User: The target is a DUF835 domain-containing protein from Thermococcus.

Target sequence: MPALKEIAELDSGVVLITGDAKRLVRMYLTEWSRRGKTILIEYIPFQIDGEVYIGSPYEGTSFDAYRIVNPLSRSKAEREKLHRWLARNRDKLILLYEGKYVKDSITRYAIRELIDYLIAYKRETVGFERIDVMRFEDGKIVESRTYVRRR

Starting minibinder: SKVSGPGSPVEELLSLEGLSEAEQKDHVRQSFNVAAEKNKKNPKVAPMAEYTDEELMKMSLDELYKLDSKAMIAGMEAELDAGAEAEAAEN

Modelled complex:
């Protein structure tokens, strides 16, 4: 399965994860840490195995991979600051986590130009969950895969 | 067996554990039908091939995933384009 496995093996790029998906966020940060990435986490610590630091996304703190929380729910000024920061950090591995269901956030923030992957998690009724994975190239979706599993 | 690196936990999470192939097919067919009906009502989405329930029932799981992916991409592209237009108009 190329899309989800590809993300676990990335060396650089921007991954947006949306929905009530803290488990997926923890899984990817853990896998990246196991691969030797130094993980920097904005604000709230996760319980992951490996070397983890808490820091500011806009300072010159050294890191290989970084988690940013609620980037799409911020003010226009904060989103513009994030845009500039992402443009300057194209060689990094960046995980953007938005806890709300994505649709309104994506449409209000022209995110397609900034991300390489979108993972949208949705809890289905009757005990199932859905994970939609999309790969972007030059602001266009070029691949999509849906996973449905029992919770 | 458990010596694989980053791929093992992801593959275990996404193995569709607990679903039979028939259950997986049912969910993907339902996903596709919902996406297709939504796209059909959206004038910004180009017309897509329609399938009867019987035709969908005969498809393999891999065929159903590919079909669902195409419907999802079409719908998401239309929503992203609409959002970008709306944000540009606010400026």
């Amino acid at each position: 399965m190329p899309a989800l496995k590809e993300i676990a093996e990335l060396d650089s790029g921007v991954v947006l994860i949306t929905g009530d998906a803290k488990r997926l966020v923890r899984m990817y940060l853990t896998e990246w840490s196991r691969r030797g990435k130094t993980i920097l986490i904005e604000y709230i610590p996760f319980q992951i195995d490996g070397e983890v630091y808490i820091g500011s996304p806009y300072e010159g703190t050294s890191f290989d991979a970084y988690r940013i929380v609620n980037p799409l729910s911020r003010s226009k000024a904060e989103r513009e600051k994030l845009h500039r920061w992402l443009a300057r950090n194209r060689d990094k591995l960046i995980l953007l986590y938005e806890g709300k269901y994505v649709k309104d956030s994506i449409t209000r923030y022209a995110i397609r130009e900034l991300i390489d992957y979108l993972i949208a998690y949705k809890r289905e009724t009757v005990g199932f969950e859905r994970i939609d994975v999309m790969r972007f190239e030059d602001g266009k979706i070029v691949e999509s895969r849906t996973y449905v599993r029992r919770r | 067996s458990k010596v694989s690196g980053p791929g093992s936990p992801v593959e275990e999470l996404l193995s569709l554990e607990g679903l039979s192939e028939a259950e997986q097919k049912d969910h993907v067919r339902q996903s596709f039908n919902v996406a297709a009906e939504k796209n059909k009502k959206n004038p910004k989405v180009a017309p897509m091939a329609e399938y009867t329930d019987e035709e969908l029932m005969k498809m393999s799981l891999d065929e159903l995933y590919k079909l669902d992916s195409k419907a999802m991409i079409a719908g998401m592209e239309a929503e992203l384009d609409a959002g970008a237009e709306a944000e540009a108009a606010e400026n």

Model: All structures and binding effects here are computed predictions, not measurements.

User: What do the binder mutations Y65K, L80M and A84I do?

Model: They are predicted to diminish binding. All lie in helix 4, but neither the start nor this variant docks convincingly, so contacts cannot explain why. The start remains the working design.

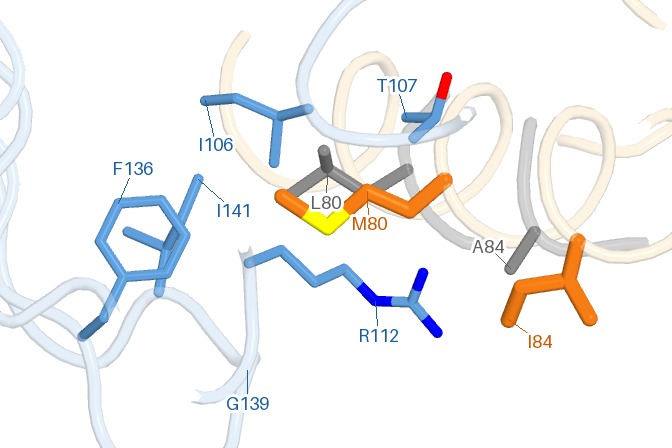
L80M and A84I near target I106, R112 and F136, with old side chains gray, new ones orange and target residues blue. In every panel, a dashed line is a polar contact in that particular model; the text follows the consensus of the predictions, so the two can differ.

User: What about E17D, A84E and E87W?

Model: This variant is expected to enhance affinity greatly and becomes the working design. In helix 4, E84 forms a salt bridge with target R112, which alanine cannot do, while W87 grazes target T107 and R108. Loop residue D17 makes no lasting contact. The charge pair plausibly helps settle the binder, though no mutation is tested alone.

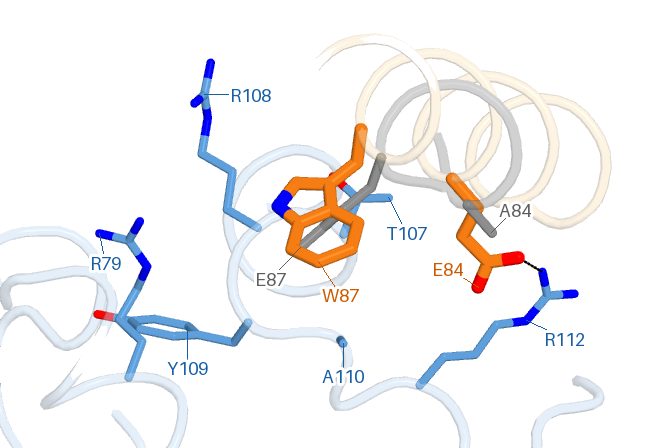
E87W and A84E with target T107, R108 and R112.

User: And L13Y, S15D and L80Y?

Model: Predicted binding diminishes sharply, and the binder loses its defined placement. Beforehand, L13 in helix 1 rests against target M27 and R149, L80 nestles against target I106, R112 and F136, and S15 has no stable partner. Tyrosine may be too bulky for either leucine site.

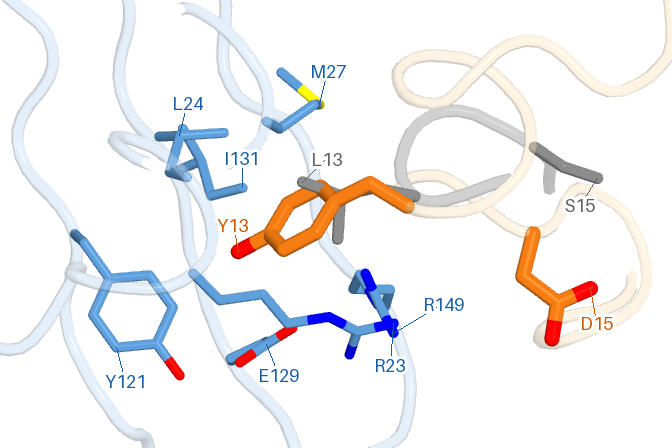
L13Y and S15D with target L24, M27 and R149.

User: How do S1E, E77D and N91D fare?

Model: They are expected to reduce affinity severely, leaving no reliable pose. The terminal residues S1 and N91 have little or no target contact, but E77 in helix 4 pairs with target R112 and hydrogen-bonds to the target's I141 backbone. Aspartate keeps the charge yet may be too short to reach both.

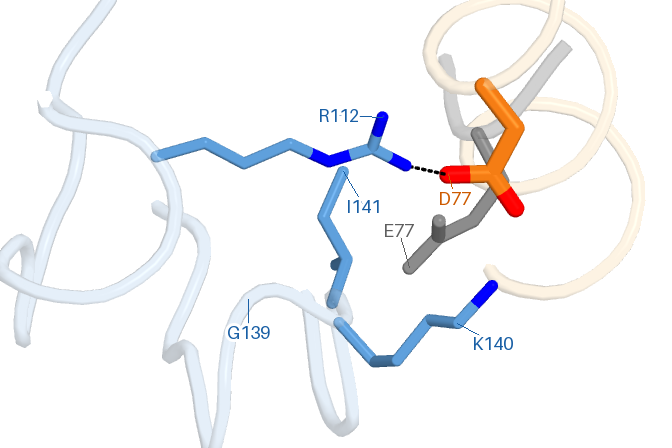
E77D with target R112, K140 and I141.

User: What does E77G do alone?

Model: It is predicted to diminish binding. Glycine only brushes target R112 and I141, losing the salt bridge and hydrogen bond, and may also loosen the helix. Elsewhere, binder M72 gains contact with target S144, while binder V3 and E11 release target R35 and K5.

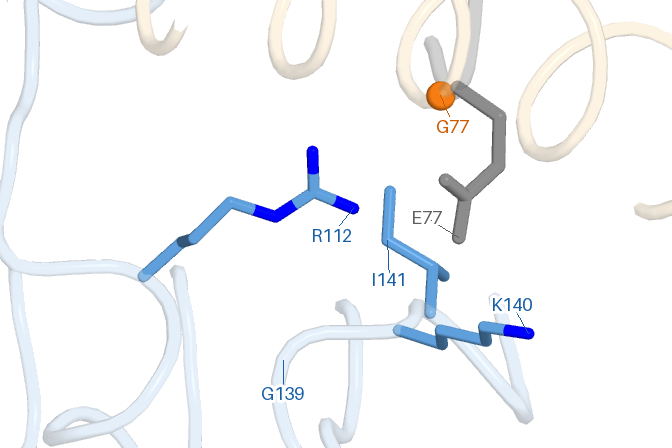
E77G with target R112, K140 and I141.

User: What happens with L13A, I73A and L80D?

Model: Expected affinity is greatly reduced, with no dependable docking. All three original side chains press against the target, with I73 in helix 4 covering target strand residues I141, E143 and S144. The alanines probably leave gaps, while D80 would bring charge to the greasy patch at target I106 and F136.

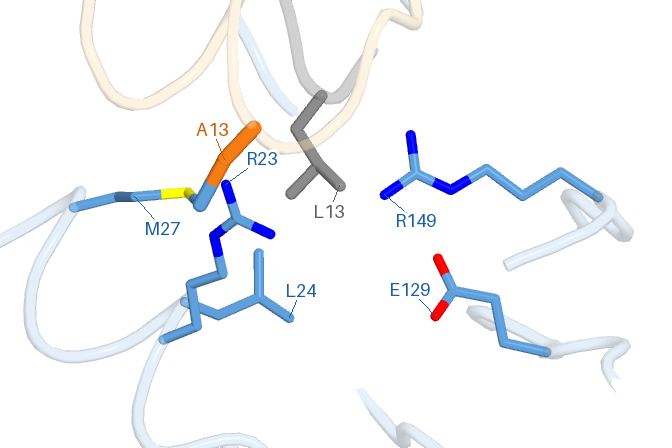
L13A with target L24, M27 and R149.

User: And I73D by itself?

Model: This single mutation is predicted to diminish binding drastically, and no clear pose remains. Isoleucine lays a nonpolar surface over the target strand. Aspartate would likely be costly to bury there and could repel target E143.

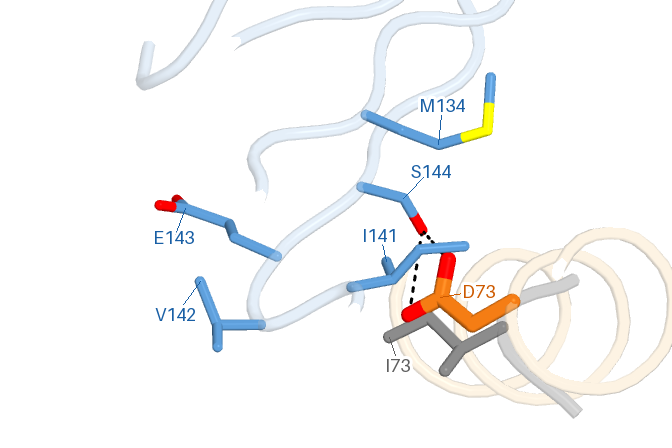
I73D with target I141, E143 and S144.

User: How about its neighbor, M72Q?

Model: It is predicted to boost binding and joins the working design. Methionine leans on target M134, whereas glutamine lightly touches target R130, M134, S144 and T146. An amide may better suit this largely polar patch. The contacts of binder V3 and E11 disappear here too, suggesting they are dispensable.

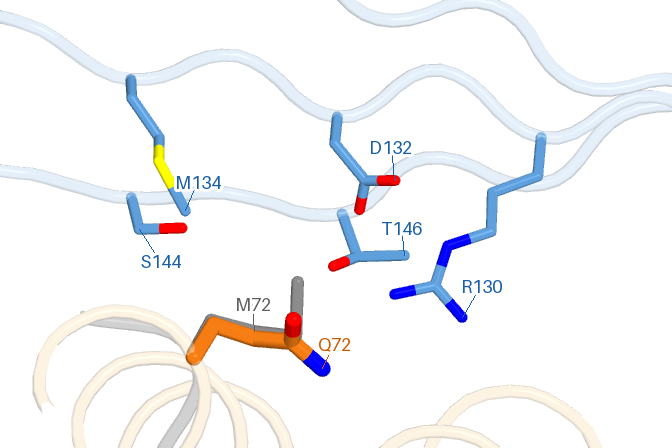
M72Q with target R130, M134, S144 and T146.

User: What comes of E12I, Y65K and I73M?

Model: Together they are expected to reduce affinity markedly, leaving the binder's position uncertain. E12 in helix 1 has no steady partner, but Y65 lies against target R145, where lysine could be repelled. Flexible methionine may also fit the target strand less well than branched I73. These effects cannot be separated.

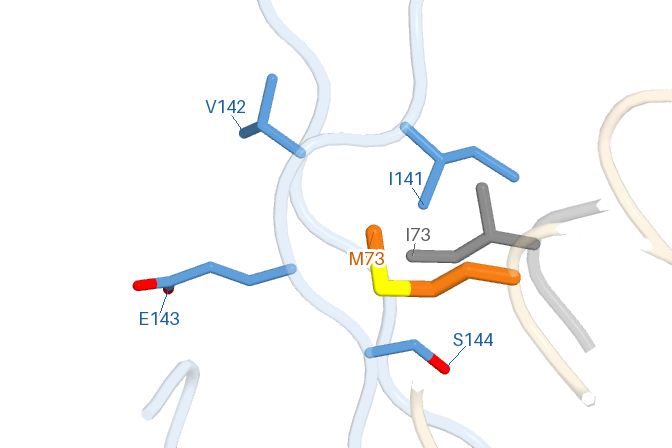
I73M with target I141, E143 and S144.

User: What about V28I, D68N and W87E?

Model: The variant is expected to enhance affinity, so all three enter the working design. In helix 2, the larger I28 reaches target T146, which valine does not steadily touch. N68 in helix 4 retains the hydrogen bond to that threonine. W87 by now rests on target R79 and R108, while E87 keeps only R108, whose charge may suit it. Binder L16 also gains contact with target Y147. No single mutation can take the credit.

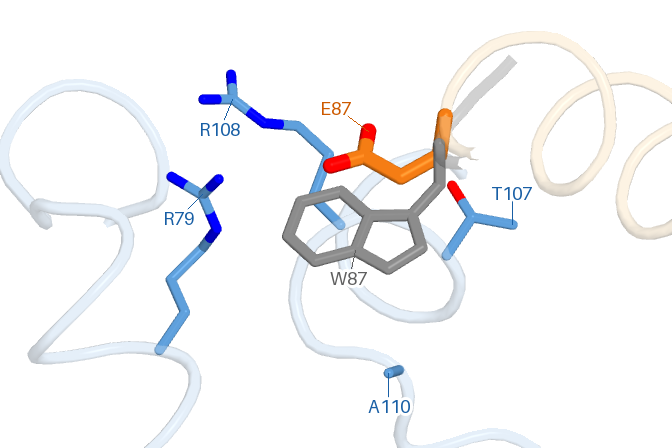
W87E with target R79, T107 and R108.

User: And K2L, L16Y and M57K?

Model: Predicted binding is essentially unchanged, so the working design stays. Binder loop position 2 lets go of target R34 and R35. Y16, also in a loop, trades target Y147 for R150 while keeping R149, and binder M76 picks up target V102. Position 57 in helix 3 stays unengaged. Gains and losses may cancel.

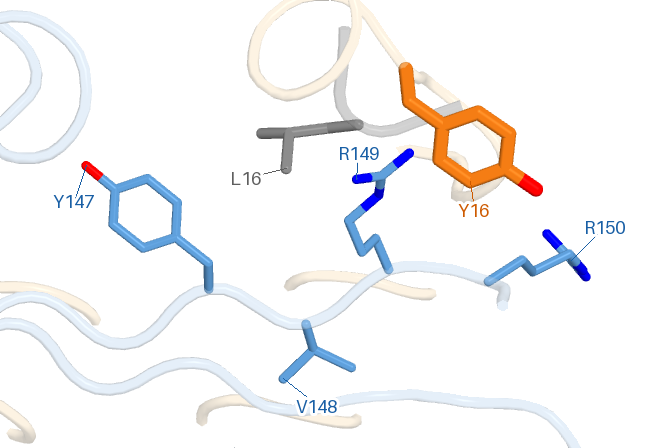
L16Y with target Y147, R149 and R150.

User: What does K2L do on its own?

Model: Expected affinity holds about level, and the mutation is not kept. Lysine's packing and backbone hydrogen bonds with target R34 and R35 give way to leucine lying against target R26. The binder's N-terminal tail seems able to shift at little cost.

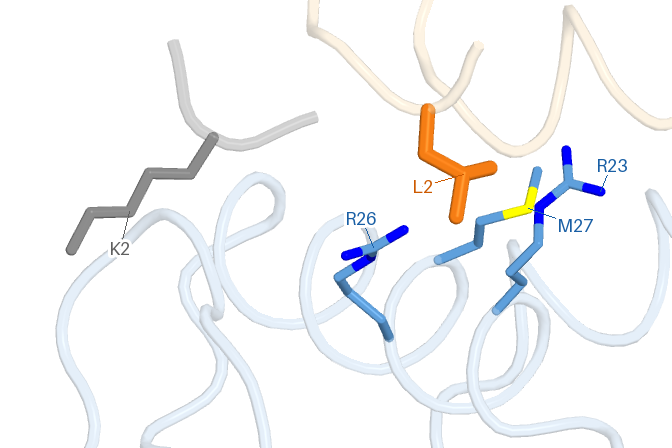
K2L with target R23, R26 and M27, the old binder overlaid on the new pose.

User: How does P6K fare?

Model: It leaves predicted binding much the same and is not carried forward. Neither side chain at this loop position consistently meets the target, and binder L16 loses target Y147 without evident penalty.

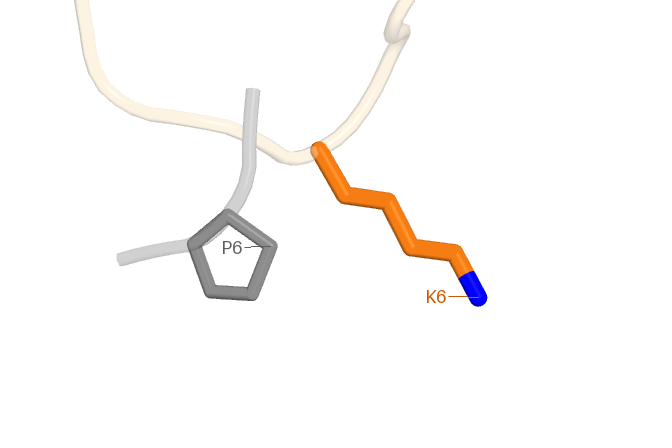
P6K, with the old binder overlaid on the new pose and no target residue close enough to draw.

User: What about L16I, I73L and E79S?

Model: They are predicted to diminish binding strongly, with no trustworthy pose. In the working design, L16 touches target Y147 and R149, and E79 in helix 4 forms a salt bridge with target K103, which serine cannot replace. Altered branching at binder positions 16 and 73 might also spoil the fit, but the cause is unresolved.

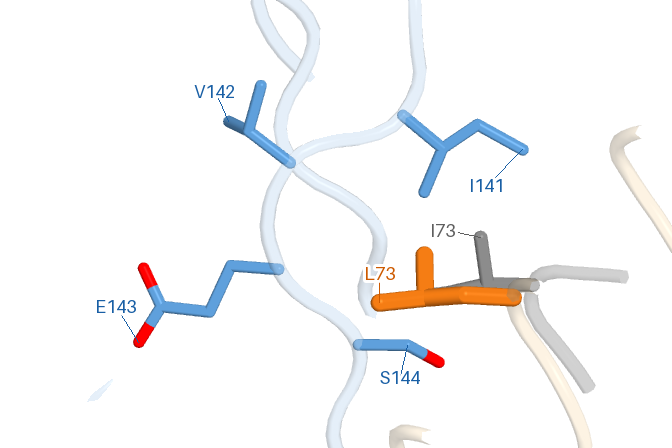
I73L with target I141, E143 and S144.

User: And K2Y?

Model: No appreciable change in affinity is expected, so K2 stays. Tyrosine still lies against target R35 but loses the backbone hydrogen bonds to target R34 and R35, again suggesting that they add little.

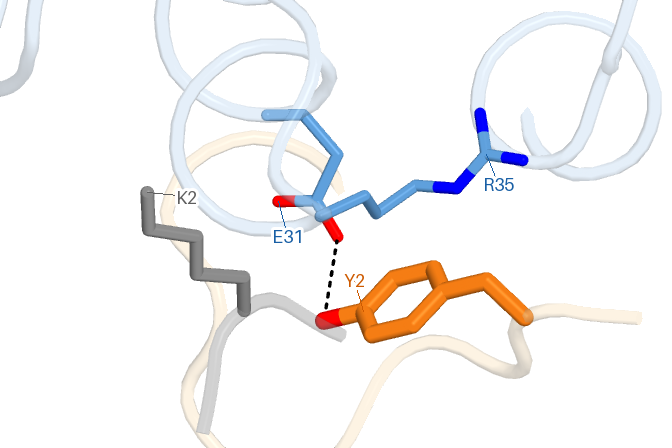
K2Y with target E31 and R35, the old binder overlaid on the new pose.

User: Which design is best overall, and what does this target want from a binder?

Model: The best carries E17D, V28I, D68N, M72Q and A84E, with position 87 back at its original glutamate. Together these mutations are predicted to boost binding greatly over the start.

Final sequence: SKVSGPGSPVEELLSLDGLSEAEQKDHIRQSFNVAAEKNKKNPKVAPMAEYTDEELMKMSLDELYKLNSKAQIAGMEAELDAGEEAEAAEN

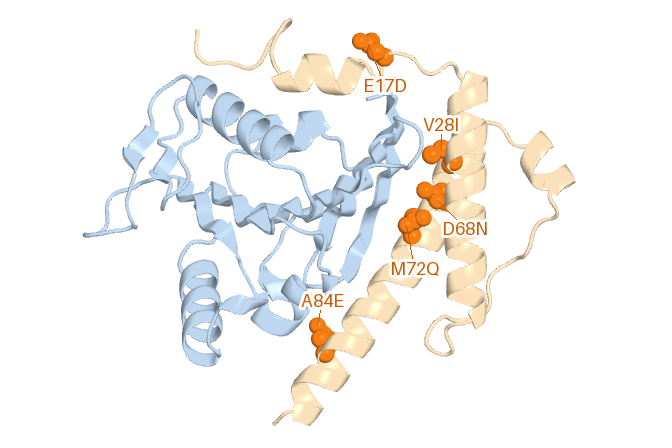
The final complex, with the target pale blue, the binder pale orange and side chains that differ from the start as orange spheres.

The predictions favor a helix 4 with a nonpolar center and acidic flanks. Binder I73, M76 and L80 cover target I141, M134, F136 and I106. Binder E77, D81 and E84 pair with target R112, and binder E79 with target K103. Single mutations support I73 and E77 most directly.

Nearby, the models favor neutral polar side chains at binder N68, S69 and Q72, facing target S144 and T146, with binder Y65 against target R145. Aliphatic binder residues extend the interface, L13 onto target L24 and M27, and I28 onto target T146. Binder positions 2 and 6 tolerate the substitutions tried.

The predictions argue against aspartate at binder position 73 and against stripping the side chain from E77. More tentatively, since these mutations come in groups, they disfavor reshaping L13, I73 or L80, placing lysine at position 65, and removing the charge of E79.